# Nanobody mutations at a helix and strand site on a Maricaulaceae protein

The target was a glutathione S-transferase domain protein from Maricaulaceae.

Target sequence: MFMTDLIYRIADPAALAAASLSGAYEGEAHDKADGFIHASTLDQLADTLQIHYADAGRLGVAEIDASALGDTLKWEKSRGGEMFPHIYGPVPFSAITGVHLIKRDEEGAWRLPPELSR

Starting nanobody: QGQLVESGGGLVQPGGSLRLSCADAGDIDNVFMVAWYRQAPGKERELVARILLDGLTDYADFVKGRFTISRDNAKSTLYLQMNSLKPEDTAMYYCARSTASNLHLDYWGQGTRVTVSA

Here is the predicted structure of the unmutated complex.
Amino acid sequence: MFMTDLIYRIADPAALAAASLSGAYEGEAHDKADGFIHASTLDQLADTLQIHYADAGRLGVAEIDASALGDTLKWEKSRGGEMFPHIYGPVPFSAITGVHLIKRDEEGAWRLPPELSR
Amino acid sequence: QGQLVESGGGLVQPGGSLRLSCADAGDIDNVFMVAWYRQAPGKERELVARILLDGLTDYADFVKGRFTISRDNAKSTLYLQMNSLKPEDTAMYYCARSTASNLHLDYWGQGTRVTVSA
Repeated sequence: MFMTDLIYRIADPAALAAASLSGAYEGEAHDKADGFIHASTLDQLADTLQIHYADAGRLGVAEIDASALGDTLKWEKSRGGEMFPHIYGPVPFSAITGVHLIKRDEEGAWRLPPELSR
Repeated sequence: QGQLVESGGGLVQPGGSLRLSCADAGDIDNVFMVAWYRQAPGKERELVARILLDGLTDYADFVKGRFTISRDNAKSTLYLQMNSLKPEDTAMYYCARSTASNLHLDYWGQGTRVTVSA
């Protein structure tokens, strides 16, 4: 593989579960306010959790096949001038290749599965 | 990783109740979905009820409030409480689960038979 085809969406676990029923993940309130679904690379995941999800104790992380998104996927500058994946449309559940539940430990640090710890 | 083992099936009159159990030795931290399916003779398996990530429940339309899915995490046991049973509920009932990194149902029990006599 010459490039990673995976991008990552931190989401309410209930919303990811609902997407499996409806066939698509529509994003959440802050995505609708901004006009696109926010996502991250694997390298951006830890900072995103700390900056935007400081008060959450339990979250879902969806692995998304970026190649399945076509023209809805845009790479745009955001926090710190870094390029972030933005998804202008629903994410088909068929593009979601994994869904992980993550929880904080007793010290408040996120416990990430090995697939997400890089 | 354990087997899924269903129990609690039997013969019951219309309007009666049964409680199905499924012993699930799998680790709940790596589960995306646990479900009850049923299969009547000559028909395909169909979803009855499922518990998704973060506890979201989903029921087939034919359930119409008559069945309740639940899970006892301490006992690693999935339940289906079936009330107001009808002859059309006669089927083999299976429990199943999927994992976070494989969203398909890939662990199935052998089934337990429910017969609702007319």

The site combined a largely nonpolar helical face, from target P13 to L21, with a strand running through T97, G98, V99, H100 and L101. Target F93 added an aromatic surface, and R58 and K103 supplied positive charges.

All structures and binding effects described here were computed, and none was measured. Residues were numbered sequentially along each chain, without an antibody numbering scheme. Each candidate was made by mutating the incumbent, the best nanobody so far, and was compared with it.

## Candidate 1: D29->R

D29->R in CDR1 was predicted to diminish binding. The aspartate had formed a salt bridge with target K103, whereas the arginine variant could not be placed with confidence. Replacing an attractive charge pair with two positive side chains was the likely cost. The starting design remained the incumbent.

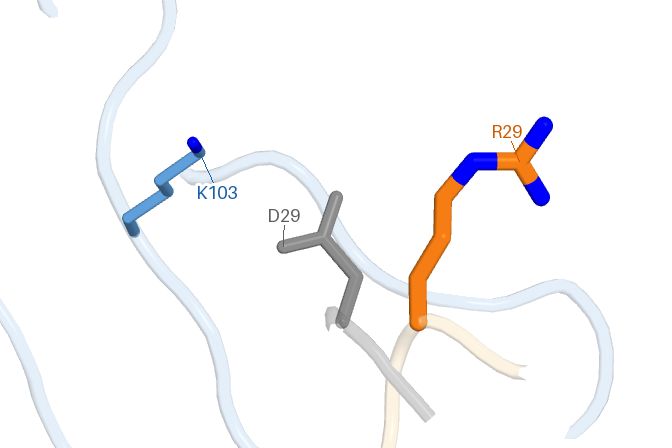
D29->R beside target K103, with the old side chain in gray, the new one in orange and the target's residues in blue. The close-ups each come from a single predicted structure, whose polar contacts are dashed; the text goes by what most predictions agree on, which may be fewer bonds.

## Candidate 2: D54->F

With D54->F in CDR2, the candidate scored below the incumbent and was dropped. Binder D54 had touched target P13 and paired with R58, although it also lay near the like charge of target D12. No reliable pose emerged for the mutant. The salt bridge was probably worth more than any relief from that repulsion.

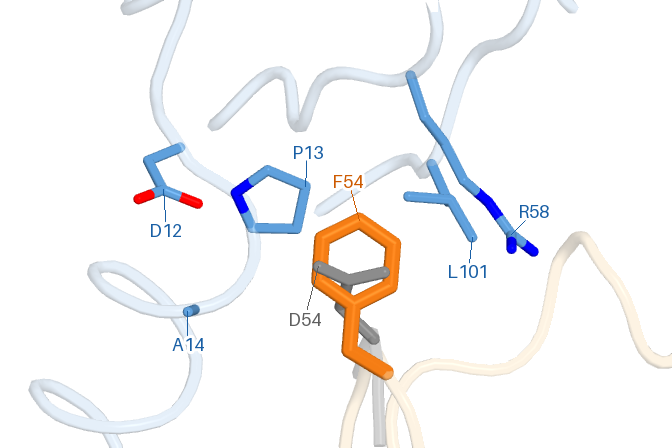
D54->F with target D12, P13, A14, R58 and L101.

## Candidate 3: A100->S and L103->P

Together, the CDR3 mutations A100->S and L103->P were predicted to improve binding. Serine kept the backbone-to-backbone hydrogen bond that alanine had made with target V99, added a side-chain hydrogen bond to the same backbone, and rested against target H100. Proline retained leucine's contacts with target F93, G98 and V99 and also reached T97.

Next door, binder H104 gained contact with target F93 and a hydrogen bond to the I96 backbone. The loop appeared to fit the strand better, though this comparison could not divide the credit. Both mutations were carried forward.

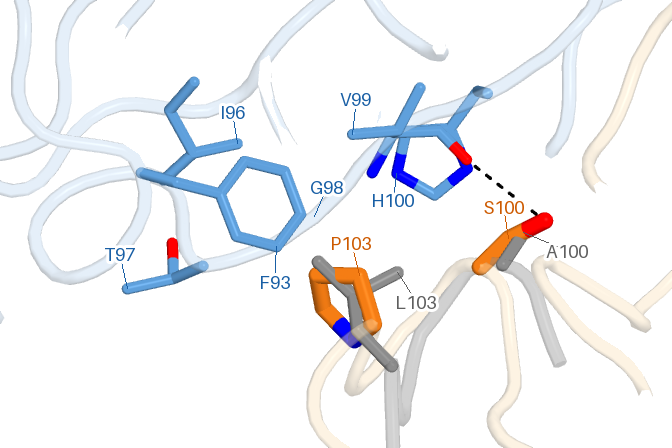
A100->S and L103->P with target F93 and the stretch from I96 to H100.

## Candidate 4: L56->D

L56->D in CDR2 was expected to hurt binding severely and was rejected. Leucine had lain against A17 and A18 on the target helix, and the aspartate variant's position was uncertain. Alanine methyl groups offer a carboxylate nothing in exchange for the water it sheds on burial, which plausibly accounted for the loss.

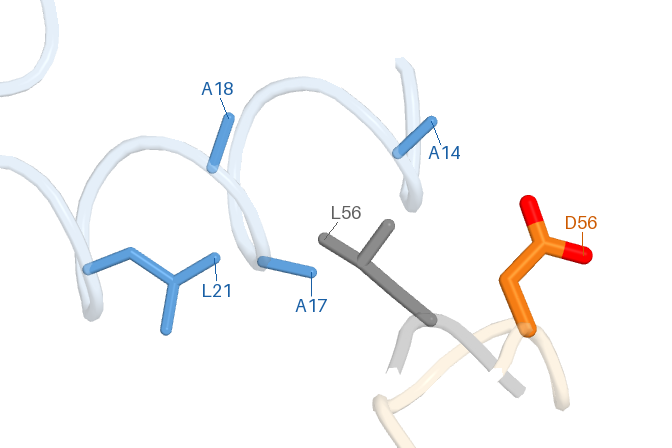
L56->D with target A14, A17, A18 and L21.

## Candidate 5: D58->S

The CDR2 mutation D58->S scored far below the incumbent and was not kept. Binder D58 had leaned on target L21, and the serine variant yielded no dependable model of the complex. That contact alone did not explain so large a penalty.

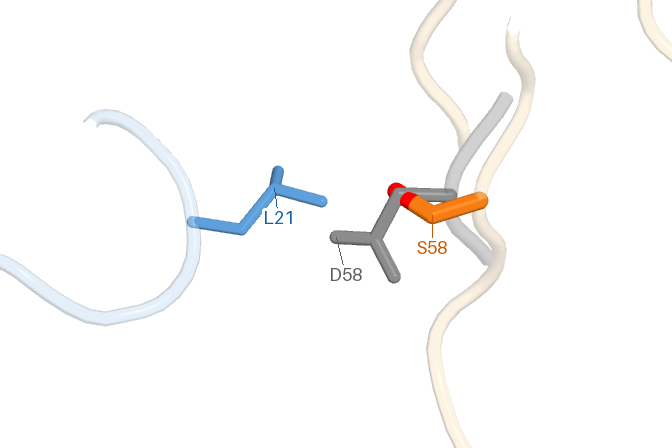
D58->S near target L21, with the variant laid onto the earlier design's pose.

## Candidate 6: D58->G

D58->G, at the same position, scored about level with the incumbent, which stayed in place. Glycine made no lasting target contact, and the nanobody shifted. Binder F32 exchanged target S20 and F93 for L16 and L101, while binder M33 met target L21 and binder R50 left it.

The aspartate was therefore dispensable in this setting. The new pose may have compensated for its loss, but why serine fared so differently remained unclear.

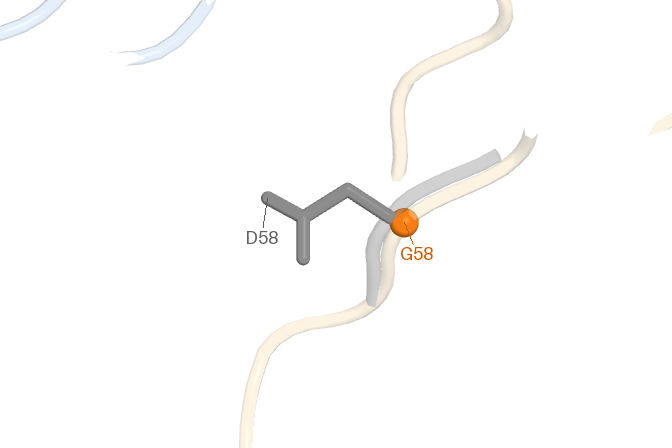
D58->G, with the old binder laid onto the new pose and no target residue close enough to draw.

## Candidate 7: L52->I

L52->I in CDR2 was predicted to boost binding greatly, and this candidate became the incumbent. Both side chains contacted target A17 and L21, and the only contact change elsewhere was that binder D54 left target P13. Isoleucine branches closer to the backbone and may have fitted the helix more snugly, but the contacts themselves did not account for the gain.

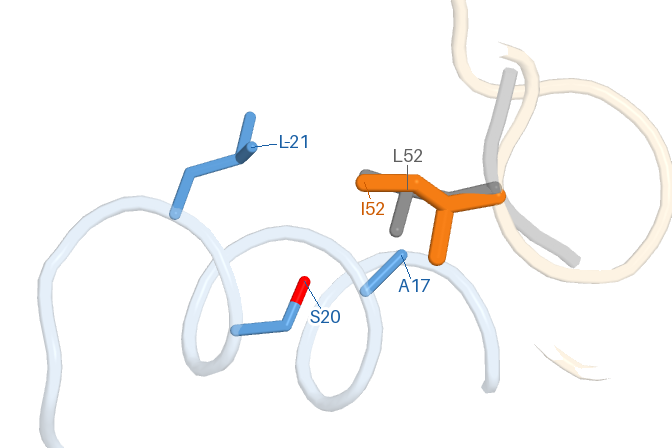
L52->I with target A17, S20 and L21.

## Candidate 8: F32->N

In CDR1, F32->N was predicted to impair binding sharply. The phenyl ring had spanned target S20, F93 and V99, linking the helical and strand portions of the site. With asparagine, no trustworthy pose was obtained. A small polar amide presumably could not cover this mostly hydrophobic patch, and F32 was retained.

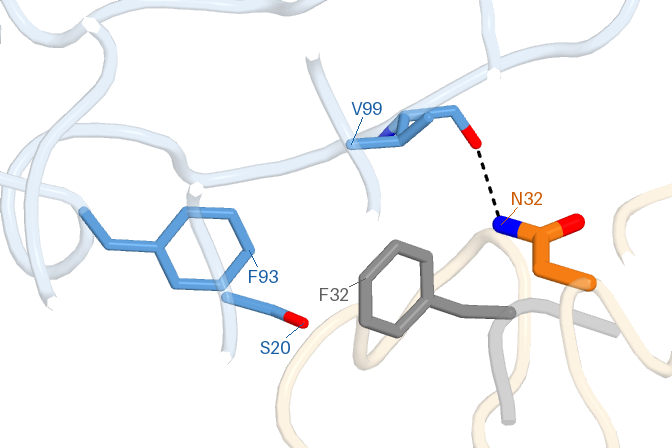
F32->N with target S20, F93 and V99.

## Candidate 9: S100->L and H104->R

The CDR3 pair S100->L and H104->R scored far below the incumbent, and neither was kept. Leucine touched target F93 but gave up serine's hydrogen bonds to V99 and its contact with H100. Arginine found no stable partner, whereas histidine had rested on target F93 and bonded to the backbones of F93 and I96.

The pose also moved, drawing binder R50 and I52 off target L21 and bringing binder F32 and M33 onto target A17. Losing the hydrogen bonds was a plausible cause, though neither mutation could be blamed individually.

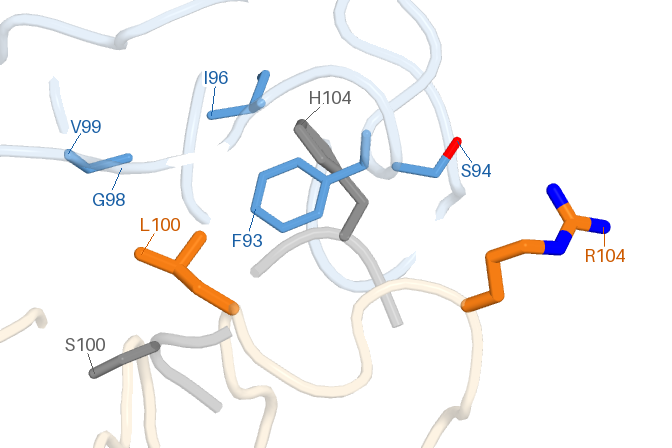
S100->L and H104->R with target F93, S94, I96, G98 and V99, the old binder laid onto the new pose.

## Candidate 10: S100->A

The CDR3 reversion S100->A was expected to hurt binding substantially, so serine stayed. Alanine preserved the backbone pairing with target V99 and the contact with H100, and binder L53 even gained target L101. What disappeared was the side-chain hydrogen bond to the V99 backbone. Because these residues differ only by a hydroxyl group, the comparison pointed to that bond as an important anchor.

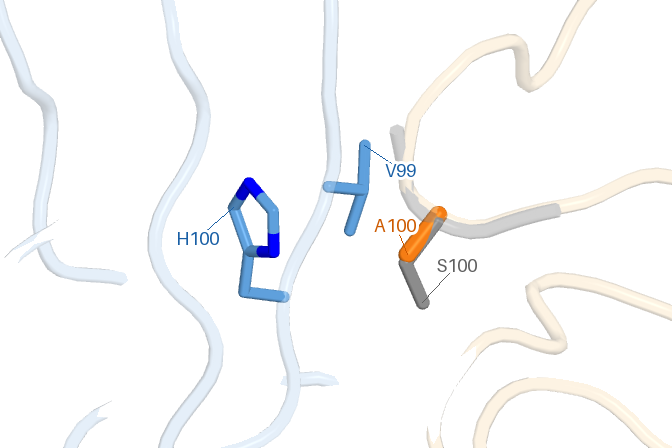
S100->A with target V99 and H100.

## Candidate 11: G55->V

G55->V in CDR2 scored above the incumbent and was carried forward. Glycine had made no consistent contact, while valine reached target P13 and A14, and nearby binder L53 picked up target L16. The compact hydrophobic side chain probably helped by extending CDR2's coverage to the beginning of the helix.

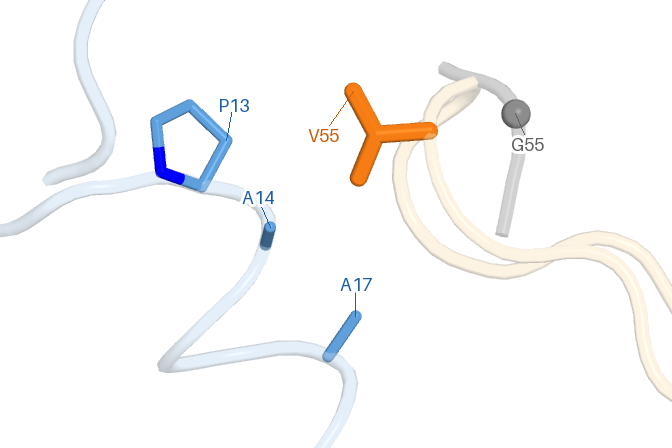
G55->V with target P13, A14 and A17.

## Candidate 12: L105->R

L105->R in CDR3 was predicted to leave binding essentially unchanged. Neither leucine nor arginine engaged the target persistently, which likely explained why a new charge mattered so little here. The mutation was not adopted.

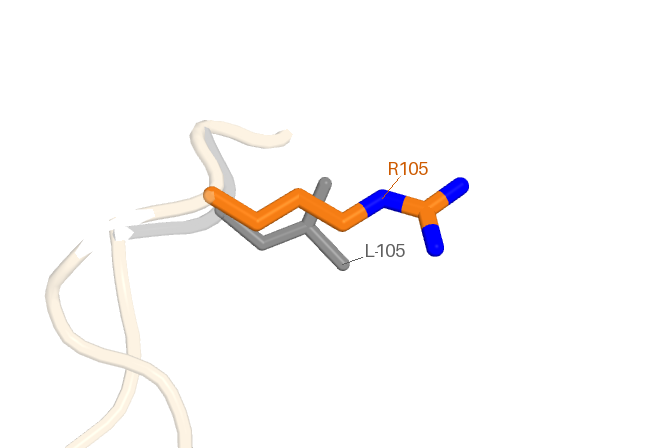
L105->R, with no target residue near enough to be shown.

## Candidate 13: P103->E

P103->E in CDR3 was predicted to diminish binding, and proline was retained. Its ring had sat against target T97 and G98, while glutamate held no regular contact. Binder H104 also lost its packing and hydrogen bond with target F93, and binder L53 left target P13, although binder I28 gained target L101. A flexible, charged residue may have both suited the strand poorly and loosened the loop.

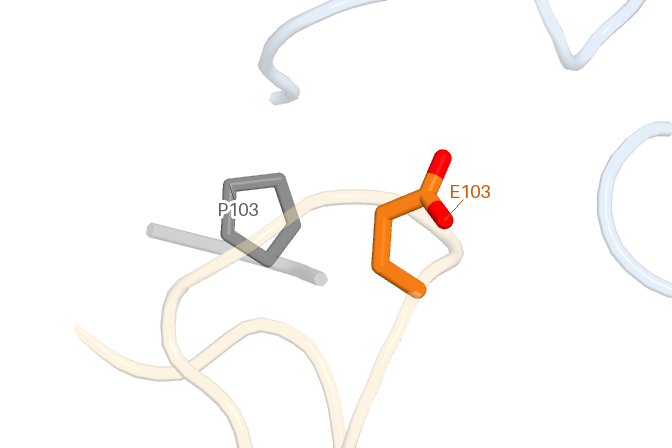
P103->E, with the old binder laid onto the new pose and no target residue within drawing range.

## Candidate 14: I28->L

The CDR1 mutation I28->L scored far below the incumbent and was set aside. Neither residue made sustained contact with the target, and the differences appeared in CDR3. Binder S100 lost its side-chain bond to target V99 and its contact with H100, while binder P103 traded target T97 for F93. This suggested that I28 supported the binding loops indirectly, by a route the contacts did not reveal.

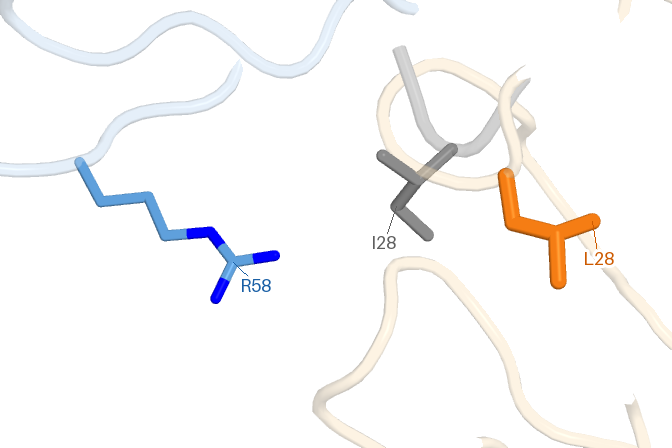
I28->L with target R58.

## Candidate 15: L53->F

L53->F in CDR2 was predicted to impair binding greatly. Leucine had fitted among target P13, L16, A17 and V99. Phenylalanine lost A17, kept the others and extended to target H100 and L101, while binder P103 gained target V99. Despite its wider reach, the rigid ring may have been too bulky for the space between helix and strand. The incumbent kept its leucine.

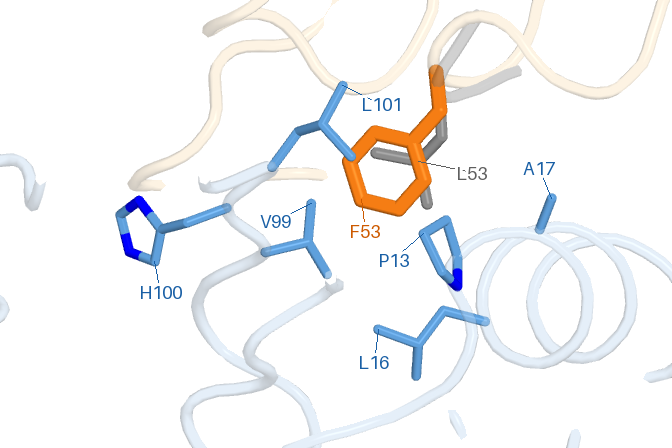
L53->F with target P13, L16, A17, V99, H100 and L101.

## Candidate 16: L56->Y and P103->N

Combining L56->Y in CDR2 with P103->N in CDR3 was expected to hurt binding severely, and both were discarded. Tyrosine held target A17 and L21 but lost A18. Asparagine abandoned target T97 and G98 for a hydrogen bond to the S20 backbone.

Binder S101 gained target F93 and a bond to the I96 backbone, but binder S100 lost its hold on target V99 and H100. That rearrangement of CDR3 offered a likely explanation, although the mutations' separate effects were unresolved.

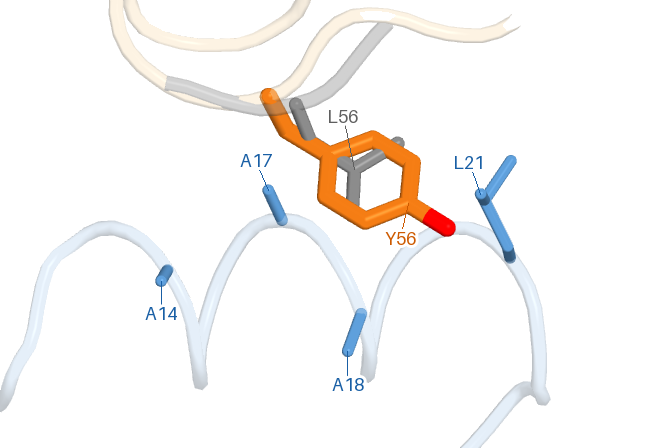
L56->Y with target A14, A17, A18 and L21.

## The resulting design: L52->I, G55->V, A100->S and L103->P

Candidate 11 was the best design overall. It carried L52->I, G55->V, A100->S and L103->P, scored far above the starting nanobody, and had a confidently predicted interface.

Final sequence: QGQLVESGGGLVQPGGSLRLSCADAGDIDNVFMVAWYRQAPGKERELVARIILDVLTDYADFVKGRFTISRDNAKSTLYLQMNSLKPEDTAMYYCARSTSSNPHLDYWGQGTRVTVSA

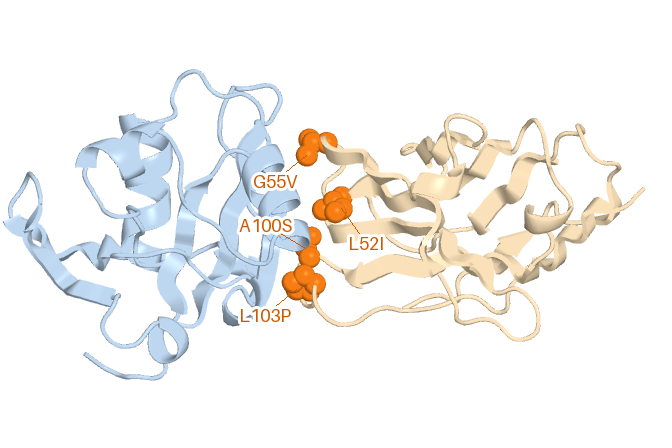
The whole final complex, with the target in pale blue, the binder in pale orange and the side chains that differ from the start as orange spheres.

## What the predictions favored

Along the target helix, the predictions favored aliphatic side chains in CDR2: binder I52 against target A17 and L21, V55 against P13 and A14, and L56 against A17, A18 and L21. Binder L53 and the aromatic F32 bridged from that helix to target V99.

Along the strand, they favored hydrogen bonds to the target backbone, with a small hydroxyl-bearing residue, binder S100, at target V99. Binder P103 covered target T97 and G98, and binder H104, never mutated alone, bonded to target F93 and I96. Acidic residues at binder positions 29 and 54 complemented target K103 and R58, respectively.

The predictions argued against replacing those acids with basic or aromatic residues, putting negative charge at binder position 56 or 103, enlarging L53 to a ring, making F32 small and polar, or removing the S100 hydroxyl. Even modest changes such as I28->L and D58->S were best avoided, since both carried large predicted costs despite little or no direct contact with the target.